# Minibinder design against a Pseudomonadota DUF2288 domain-containing protein

The starting design was a helical minibinder of 93 residues that sat against its target, a DUF2288 domain-containing protein from Pseudomonadota, using its first and fourth helices. All structures and binding effects described here were computed, and only experiments could confirm them.

Target sequence: MTDQQKVPLAQKLNLETAQISWKELEPYFAGGKLICVSSDLDMLIVAEQIVADNAPVMKGWMAEEKVGQVSDEQAMRWSADNTLLWAVVIKPWILVQERSTY

Starting binder sequence: DDDDDDDLLKLQFAIFMRNVRRFLEEYGIDEEEIEEFLEQLEEIFERVRKGEDVEEAEEEFYEVLESVFDEKGIDEDEYADLYYIFVNIIRRQ

Modelled complex:
């Protein structure tokens, strides 16, 4: 009855994004797999550009320090509170983002 | 190589499980029923990781989804995305 159609990329990414505790993410930080996304950006839009292999856009965000590796300072802060972070797996990376207060 | 891919697959599945729980909660499904569903899903996932045919796992997951949602009168269109996301995860896409 229902065709096995591909889920639109944006809808797929939304269903594959969840709040994950730092304790669960920490092994991936140690493996260098975490990419921090600034709260100024929509993480799903960043994920879409990675899937699209849009190197110019990614380089721009990295130069502006809006996308980059999780720093040791961030890791220490998140470890202290076992912070819940938005996370999505975009192989070979895991994108993480702090929750917005507004 | 296989270890890295397996670790990411497990994280993808863990994230999916959290979204499934939230989805079921939004439809008012009680916690005991949710836990049974998640246990079945986890068992299916583990069998796939151990080499079970993915097509059988896909059919089994659809049947579990159908059993939970048809009882509640929820249209297939509302839960079909869960099925397709599961398919993508176990086919490692």
């Amino acid at each position: 009855m229902t065709d096995q159609q591909k889920v639109p990329l944006a809808q797929k990414l939304n269903l594959e994004t969840a709040q994950i505790s730092w304790k669960e993410l920490e092994p991936y930080f140690a493996g260098g797999k975490l990419i921090c996304v600034s709260s100024d950006l929509d993480m799903l839009i960043v994920a879409e550009q990675i899937v699209a292999d849009n190197a110019p856009v990614m380089k721009g965000w990295m130069a502006e320090e809006k996308v980059g590796q999780v720093s040791d300072e961030q890791a220490m802060r998140w470890s202290a509170d076992n912070t819940l972070l938005w996370a999505v797996v975009i192989k070979p990376w895991i994108l993480v983002q702090e929750r917005s207060t507004y | 190589d296989d270890d890295d891919d397996d670790d990411l697959l497990k994280l993808q599945f863990a994230i999916f499980m959290r979204n499934v729980r939230r989805f079921l909660e939004e439809y008012g499904i009680d916690e005991e029923e949710i836990e049974e569903f998640l246990e079945q899903l986890e068992e299916i996932f583990e069998r796939v990781r151990k080499g079970e045919d993915v097509e059988e796992a896909e059919e089994e997951f659809y049947e579990v989804l159908e059993s939970v949602f048809d009882e509640k009168g929820i249209d297939e269109d509302e839960y079909a995305d869960l099925y397709y996301i599961f398919v993508n995860i176990i086919r490692r896409q």

Binder helix 1 laid Leu8, Leu11 and Ile15 across a largely nonpolar target surface that included Ala18, Ile20, Tyr28, Val89 and Ile94. Around it, binder Asp4, Asp5 and Arg18 formed salt bridges with target Lys33, Lys91 and Glu24, respectively. Binder helix 4 met the target's N-terminal region, from Val7 to Glu16.

Every mutation was in the binder. Each variant was made from, and compared with, the baseline, meaning the best design up to that point.

1. Tyr84 in helix 4, which rested against target Val7, was changed to Phe. Predicted affinity was essentially unchanged, and the starting design remained the baseline. Phe84 had no stable contact with the target, which suggests that neither the hydroxyl nor the Val7 contact contributed much.

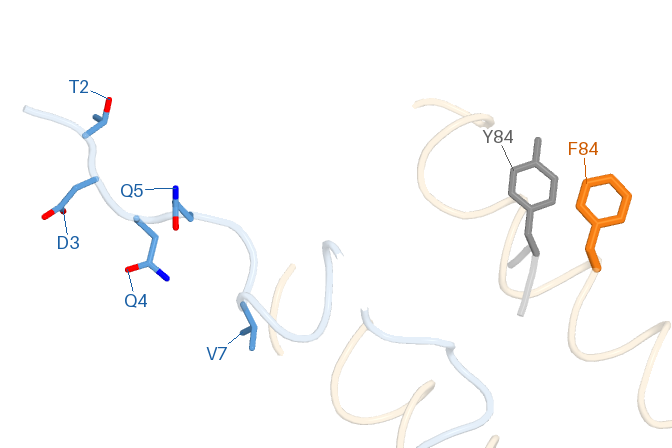
Tyr84 to Phe beside target Gln4, Gln5 and Val7, with the old side chain in gray, the new one in orange and target residues in blue. Each close-up shows one of several predicted models, with close polar atoms joined by dashes; a bond that most other predictions lack is treated as absent in the text.

2. Ile15 in helix 1, lying against target Glu16, Thr17, Ala18 and Ile20, was mutated to Val. The variant was a poorer predicted binder and was dropped. Val15 reached the same residues, but with one carbon fewer it probably filled the space among them less completely.

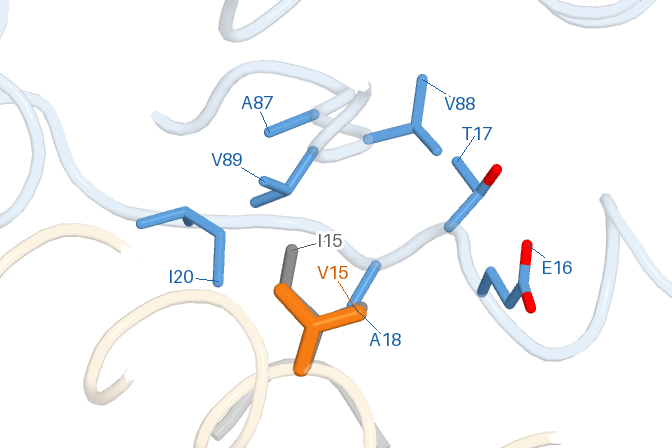
Ile15 to Val, with target Glu16, Thr17, Ala18, Ile20 and Ala87 to Val89.

3. Asp5, near the start of helix 1 and salt-bridged to target Lys91, became Pro. Predicted binding stayed about level, and the baseline stood. Pro5 made no lasting target contact. The lost ion pair was apparently worth little, as is common where water competes for both charges.

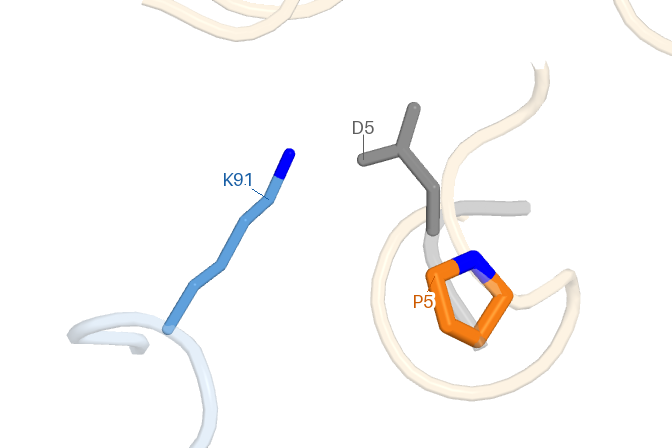
Asp5 to Pro, with target Lys91.

4. Leu11 in helix 1, nestled against target Tyr28, Val89 and Ile94, was replaced by Thr. The result was a large predicted loss, and the variant was discarded. It could not be placed reliably on the target, so its contacts could not be read. Thr is shorter, more polar and less suited to a helix than Leu, and it probably left this hydrophobic patch without an anchor.

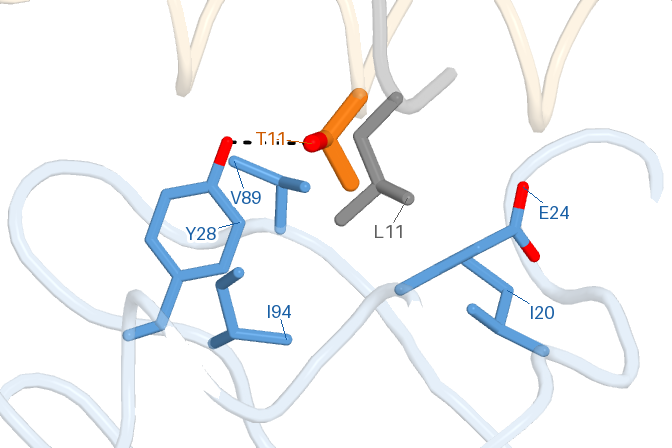
Leu11 to Thr, with target Ile20, Glu24, Tyr28, Val89 and Ile94.

5. Gln12 in helix 1, which touched target Val89, was changed to Arg. Predicted affinity was higher, and this variant became the baseline. Arg12 kept the Val89 contact and added a salt bridge to target Glu16, which seems to have outweighed the nearby positive charge of target Lys12. Elsewhere, binder Ile15, Asp81 and Tyr84 picked up contacts with target Ala87, Val7 and Gln5, respectively.

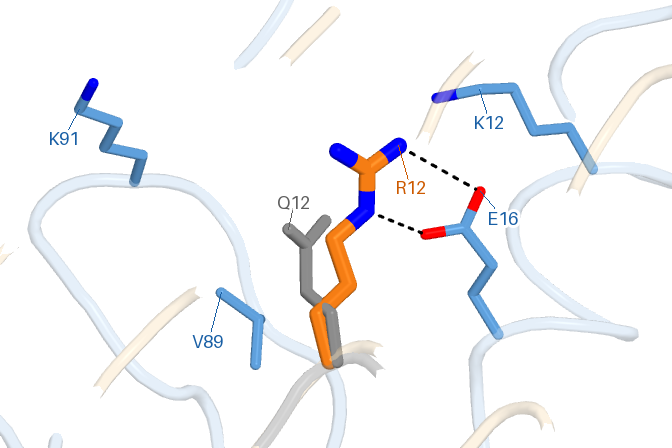
Gln12 to Arg, with target Lys12, Glu16, Val89 and Lys91.

6. Phe16 in helix 1, which only grazed target Leu15, was mutated to Tyr. There was no clear predicted change, and the mutation was not kept. Tyr16 was just as peripheral, so its hydroxyl presumably had little to offer. Binder Tyr84 lost its contact with target Gln5 at no evident cost.

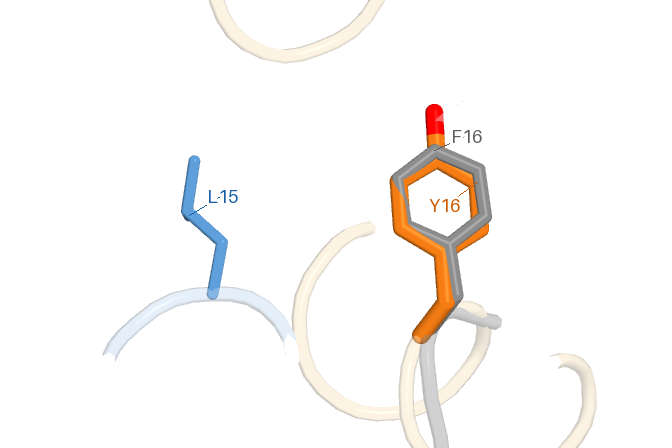
Phe16 to Tyr, with target Leu15.

7. Glu76 in helix 4, in contact with target Met1, became Lys. The variant was a comparable predicted binder, leaving the baseline in place. Lys76 had no persistent partner on the target. Chain ends are often mobile, which may explain why the Met1 contact was dispensable.

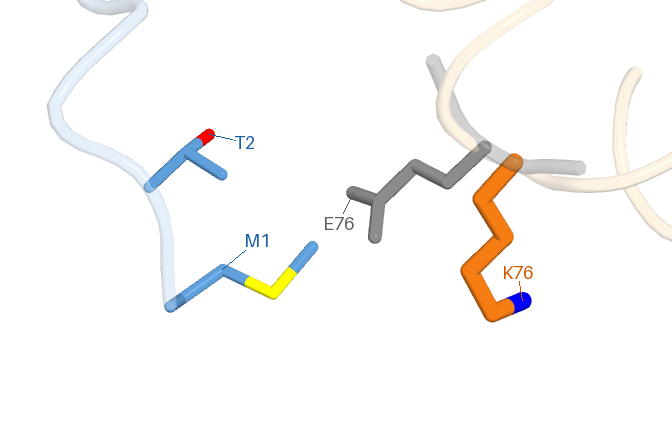
Glu76 to Lys, with target Met1 and Thr2.

8. Two mutations were made together, Arg18 to Lys in helix 1 and Leu82 to Tyr in helix 4. Arg18 had touched target Ile20, hydrogen-bonded to the backbone of target Gln19 and paired with target Glu24, while Leu82 had no regular target contact. The pair gave a predicted gain, and both entered the baseline. Lys18 gave up the hydrogen bond but kept the salt bridge and lay against target Ala18 and Ile20. The larger ring of Tyr82 reached target Leu15. Added nonpolar contact at either site could account for the gain, and this variant did not separate them.

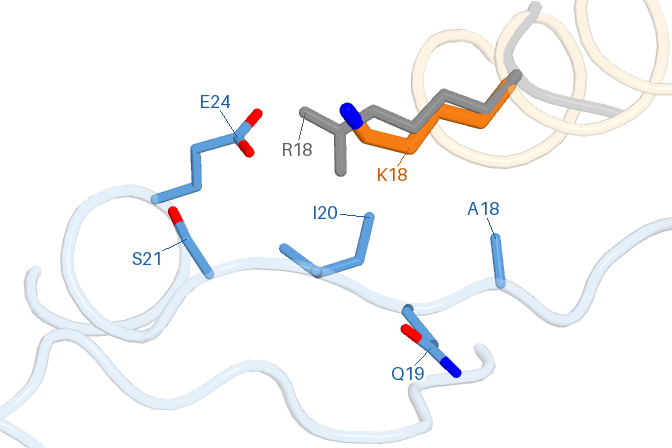
Arg18 to Lys, with target Ala18, Gln19, Ile20, Ser21 and Glu24.

9. Tyr82, now resting on target Leu15, was changed to Asp. Predicted affinity was much lower, so Tyr stayed. Asp82 did not engage the target, and binder Ile15 and Asp81 lost their respective contacts with target Ala87 and Val7. Binder Arg12 also no longer lay near target Lys12. A short, charged side chain is a poor partner for leucine and may have unsettled the wider interface. Because Asp also differs sharply from the original Leu, this did not establish which mutation had produced the preceding gain.

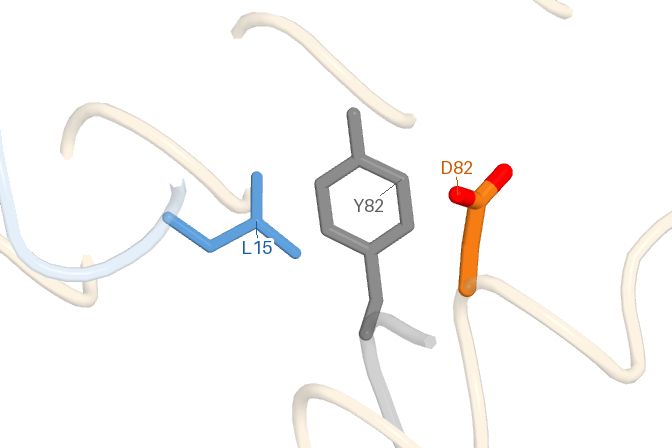
Tyr82 to Asp, with target Leu15.

10. Gln93, the binder's last residue, sat in a loop and just brushed target Lys12. Its mutation to Glu left predicted affinity about the same and was not adopted. Glu93 remained at the fringe and formed no salt bridge, so the new charge was probably too loosely placed to help.

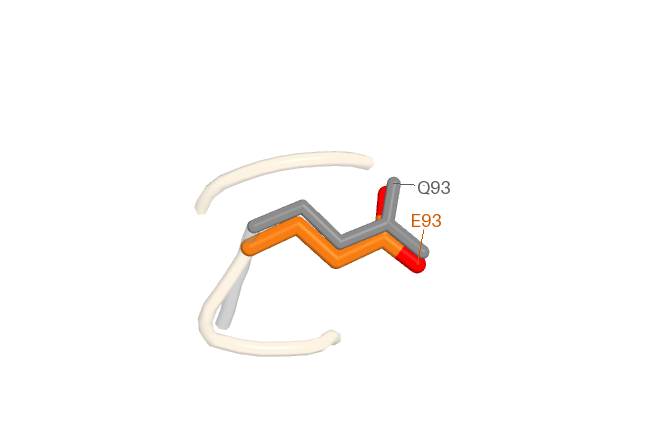
Gln93 to Glu, with no target residue near enough to be drawn.

11. Leu8 in helix 1, by now touching target Tyr28, Val89, Lys91, Pro92 and Ile94, was replaced by Arg. This was a predicted loss, and Leu was retained. Of those partners Arg8 kept only Pro92, and its charge came close to target Lys33. Reduced hydrophobic packing and repulsion probably both contributed.

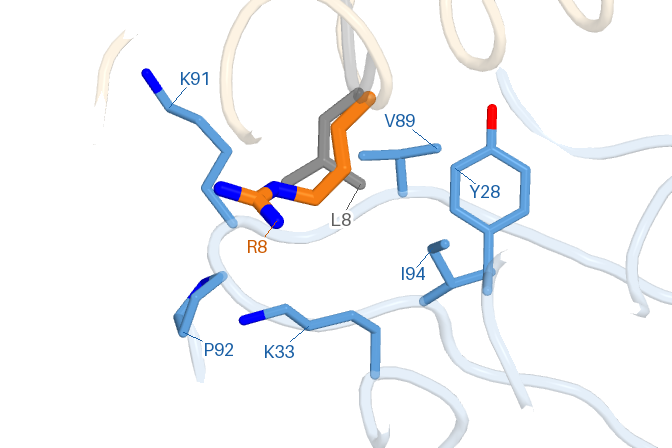
Leu8 to Arg, with target Tyr28, Lys33, Val89, Lys91, Pro92 and Ile94.

12. Asn19 to Tyr in helix 1 was combined with Tyr84 to Phe in helix 4. Asn19 had hydrogen-bonded to the backbone of target Leu15 and Thr17 while also leaning on Leu15, and Tyr84 had touched target Lys6 and Val7. The variant was a much poorer predicted binder, and neither mutation was kept. Tyr19 still met Leu15 but made neither hydrogen bond, and Phe84 kept only Val7. Binder Lys18 also lost target Ala18, and binder Asp81 lost target Val7. Tyr84 to Phe alone had been neutral, though on an earlier baseline, so the likelier cause was replacing a compact amide suited to backbone hydrogen bonding with a bulky ring.

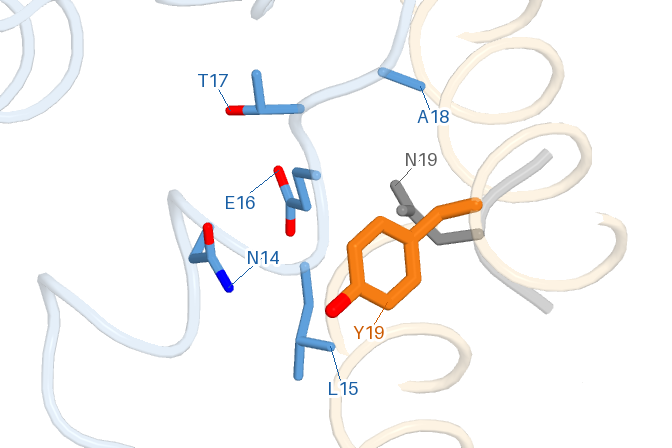
Asn19 to Tyr, with the target stretch from Asn14 to Ala18.

13. Ile85 in helix 4, set against target Lys12, Leu15 and Glu16, was mutated to Ser. Predicted affinity was lower, and the baseline was kept. Ser85 only skimmed Leu15 and Glu16, and binder Tyr84 lost its contact with target Val7. Ser was probably too small and polar to cover the leucine and the carbon stems of its charged neighbors.

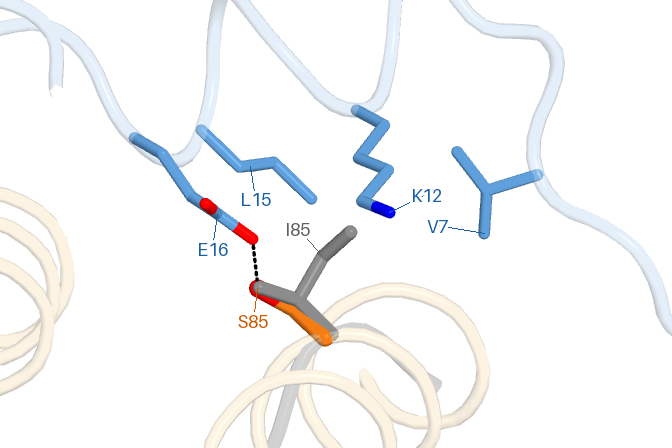
Ile85 to Ser, with target Val7, Lys12, Leu15 and Glu16.

14. Ile15 in helix 1, which touched target Glu16, Thr17, Ala18, Ile20 and Ala87, was changed to Leu. The variant was a better predicted binder and took over as the baseline. Leu15 of the binder left target Glu16 and Thr17, kept the other partners and added target Val88. Leu matches Ile in size but branches farther from the backbone, which apparently directed its bulk toward the nonpolar strand residues. Together with the loss seen for Val, this suggests that both volume and shape mattered.

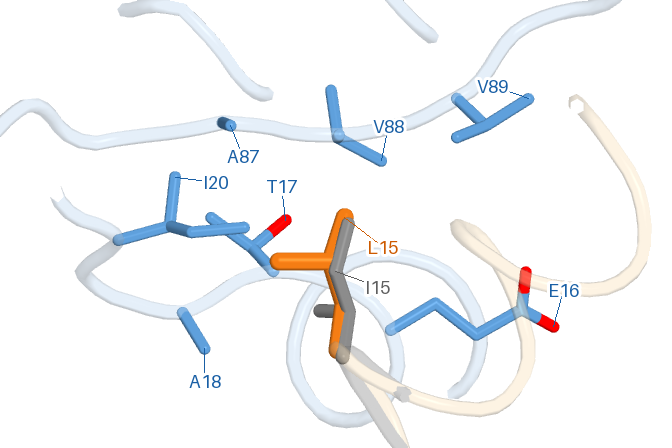
Ile15 to Leu, with target Glu16, Thr17, Ala18, Ile20 and Ala87 to Val89.

15. Asp4 to Glu in helix 1 was paired with Asn88 to Asp in helix 4. Asp4 had lain against target Lys33 and formed a salt bridge with it, and Asn88 had touched target Lys12. The variant was neutral for predicted binding and was not carried forward. Glu4 kept the salt bridge, Asp88 added one to Lys12, and binder Ile85 gained a contact with target Val7. These extra contacts brought no evident benefit, perhaps because forming an ion pair also costs hydration.

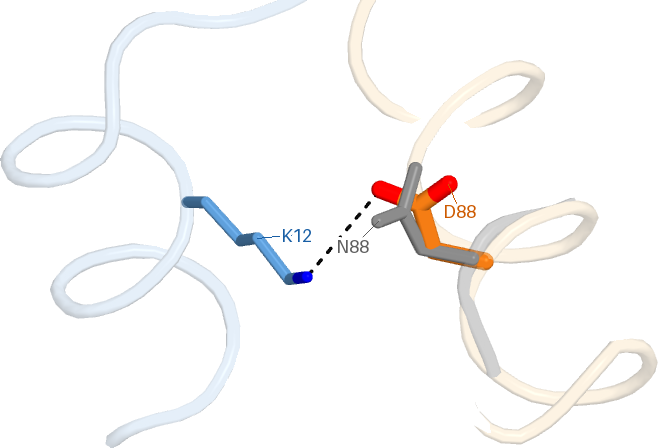
Asn88 to Asp, with target Lys12.

16. Ile85 in helix 4, still against target Lys12, Leu15 and Glu16, became Val. Predicted affinity held roughly steady, and Ile remained in the baseline. Unlike Ser, Val85 preserved all those contacts, so a somewhat smaller branched, nonpolar side chain appeared sufficient.

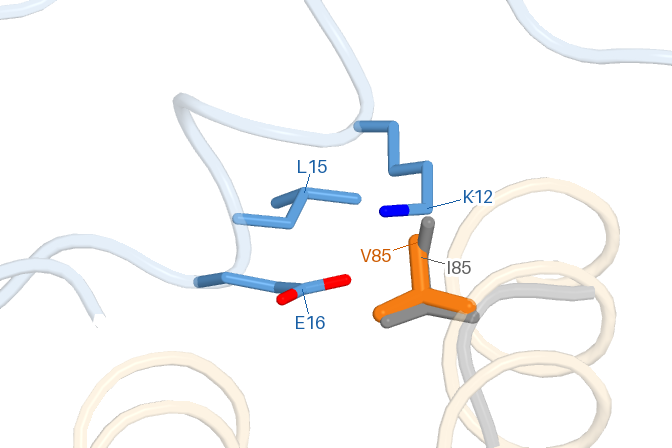
Ile85 to Val, with target Lys12, Leu15 and Glu16.

17. Asp4, the helix 1 partner of target Lys33, was mutated to Glu on its own. No appreciable predicted gain or loss followed, and the baseline was unchanged. Glu4 maintained both the packing and the salt bridge, probably because the flexible lysine could accommodate either length. This also suggests that Asn88 to Asp had contributed little in the earlier pair.

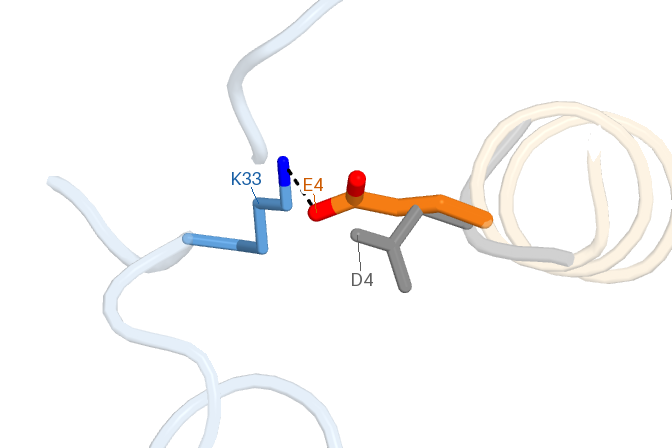
Asp4 to Glu, with target Lys33.

The best design overall was variant 14, which carried Gln12 to Arg, Ile15 to Leu, Arg18 to Lys and Leu82 to Tyr. It was a far better predicted binder than the starting design, and its interface was modelled with confidence.

Final binder sequence: DDDDDDDLLKLRFALFMKNVRRFLEEYGIDEEEIEEFLEQLEEIFERVRKGEDVEEAEEEFYEVLESVFDEKGIDEDEYADYYYIFVNIIRRQ

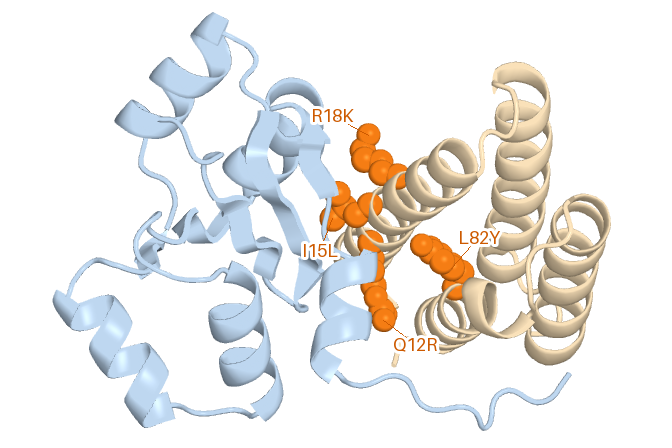
The final complex, with the target in pale blue, the binder in pale orange and side chains that differ from the start as orange spheres.

Against this target, the predictions favored a hydrophobic face on binder helix 1. Leu8 and Leu11 covered target Tyr28, Val89 and Ile94, while Leu at position 15 fitted target Ala18, Ile20, Ala87 and Val88 better than Ile or Val. Beside this face, they favored Arg12 paired with target Glu16 and a small amide, Asn19, bonded to the target backbone. Lys18 lay on target Ala18 and Ile20 in the final model, without its earlier salt bridge, and its individual value remained unresolved.

On helix 4, the predictions favored covering target Leu15, with Tyr at binder position 82 and Ile or Val at 85. Changes at the margins, at binder positions 4, 5, 16, 76, 84, 88 and 93, made little predicted difference, even when a salt bridge was gained or lost. The predictions argued against charge at binder positions 8 and 82, small polar residues at 11 and 85, a shorter side chain at 15 and, probably, a bulky ring at 19.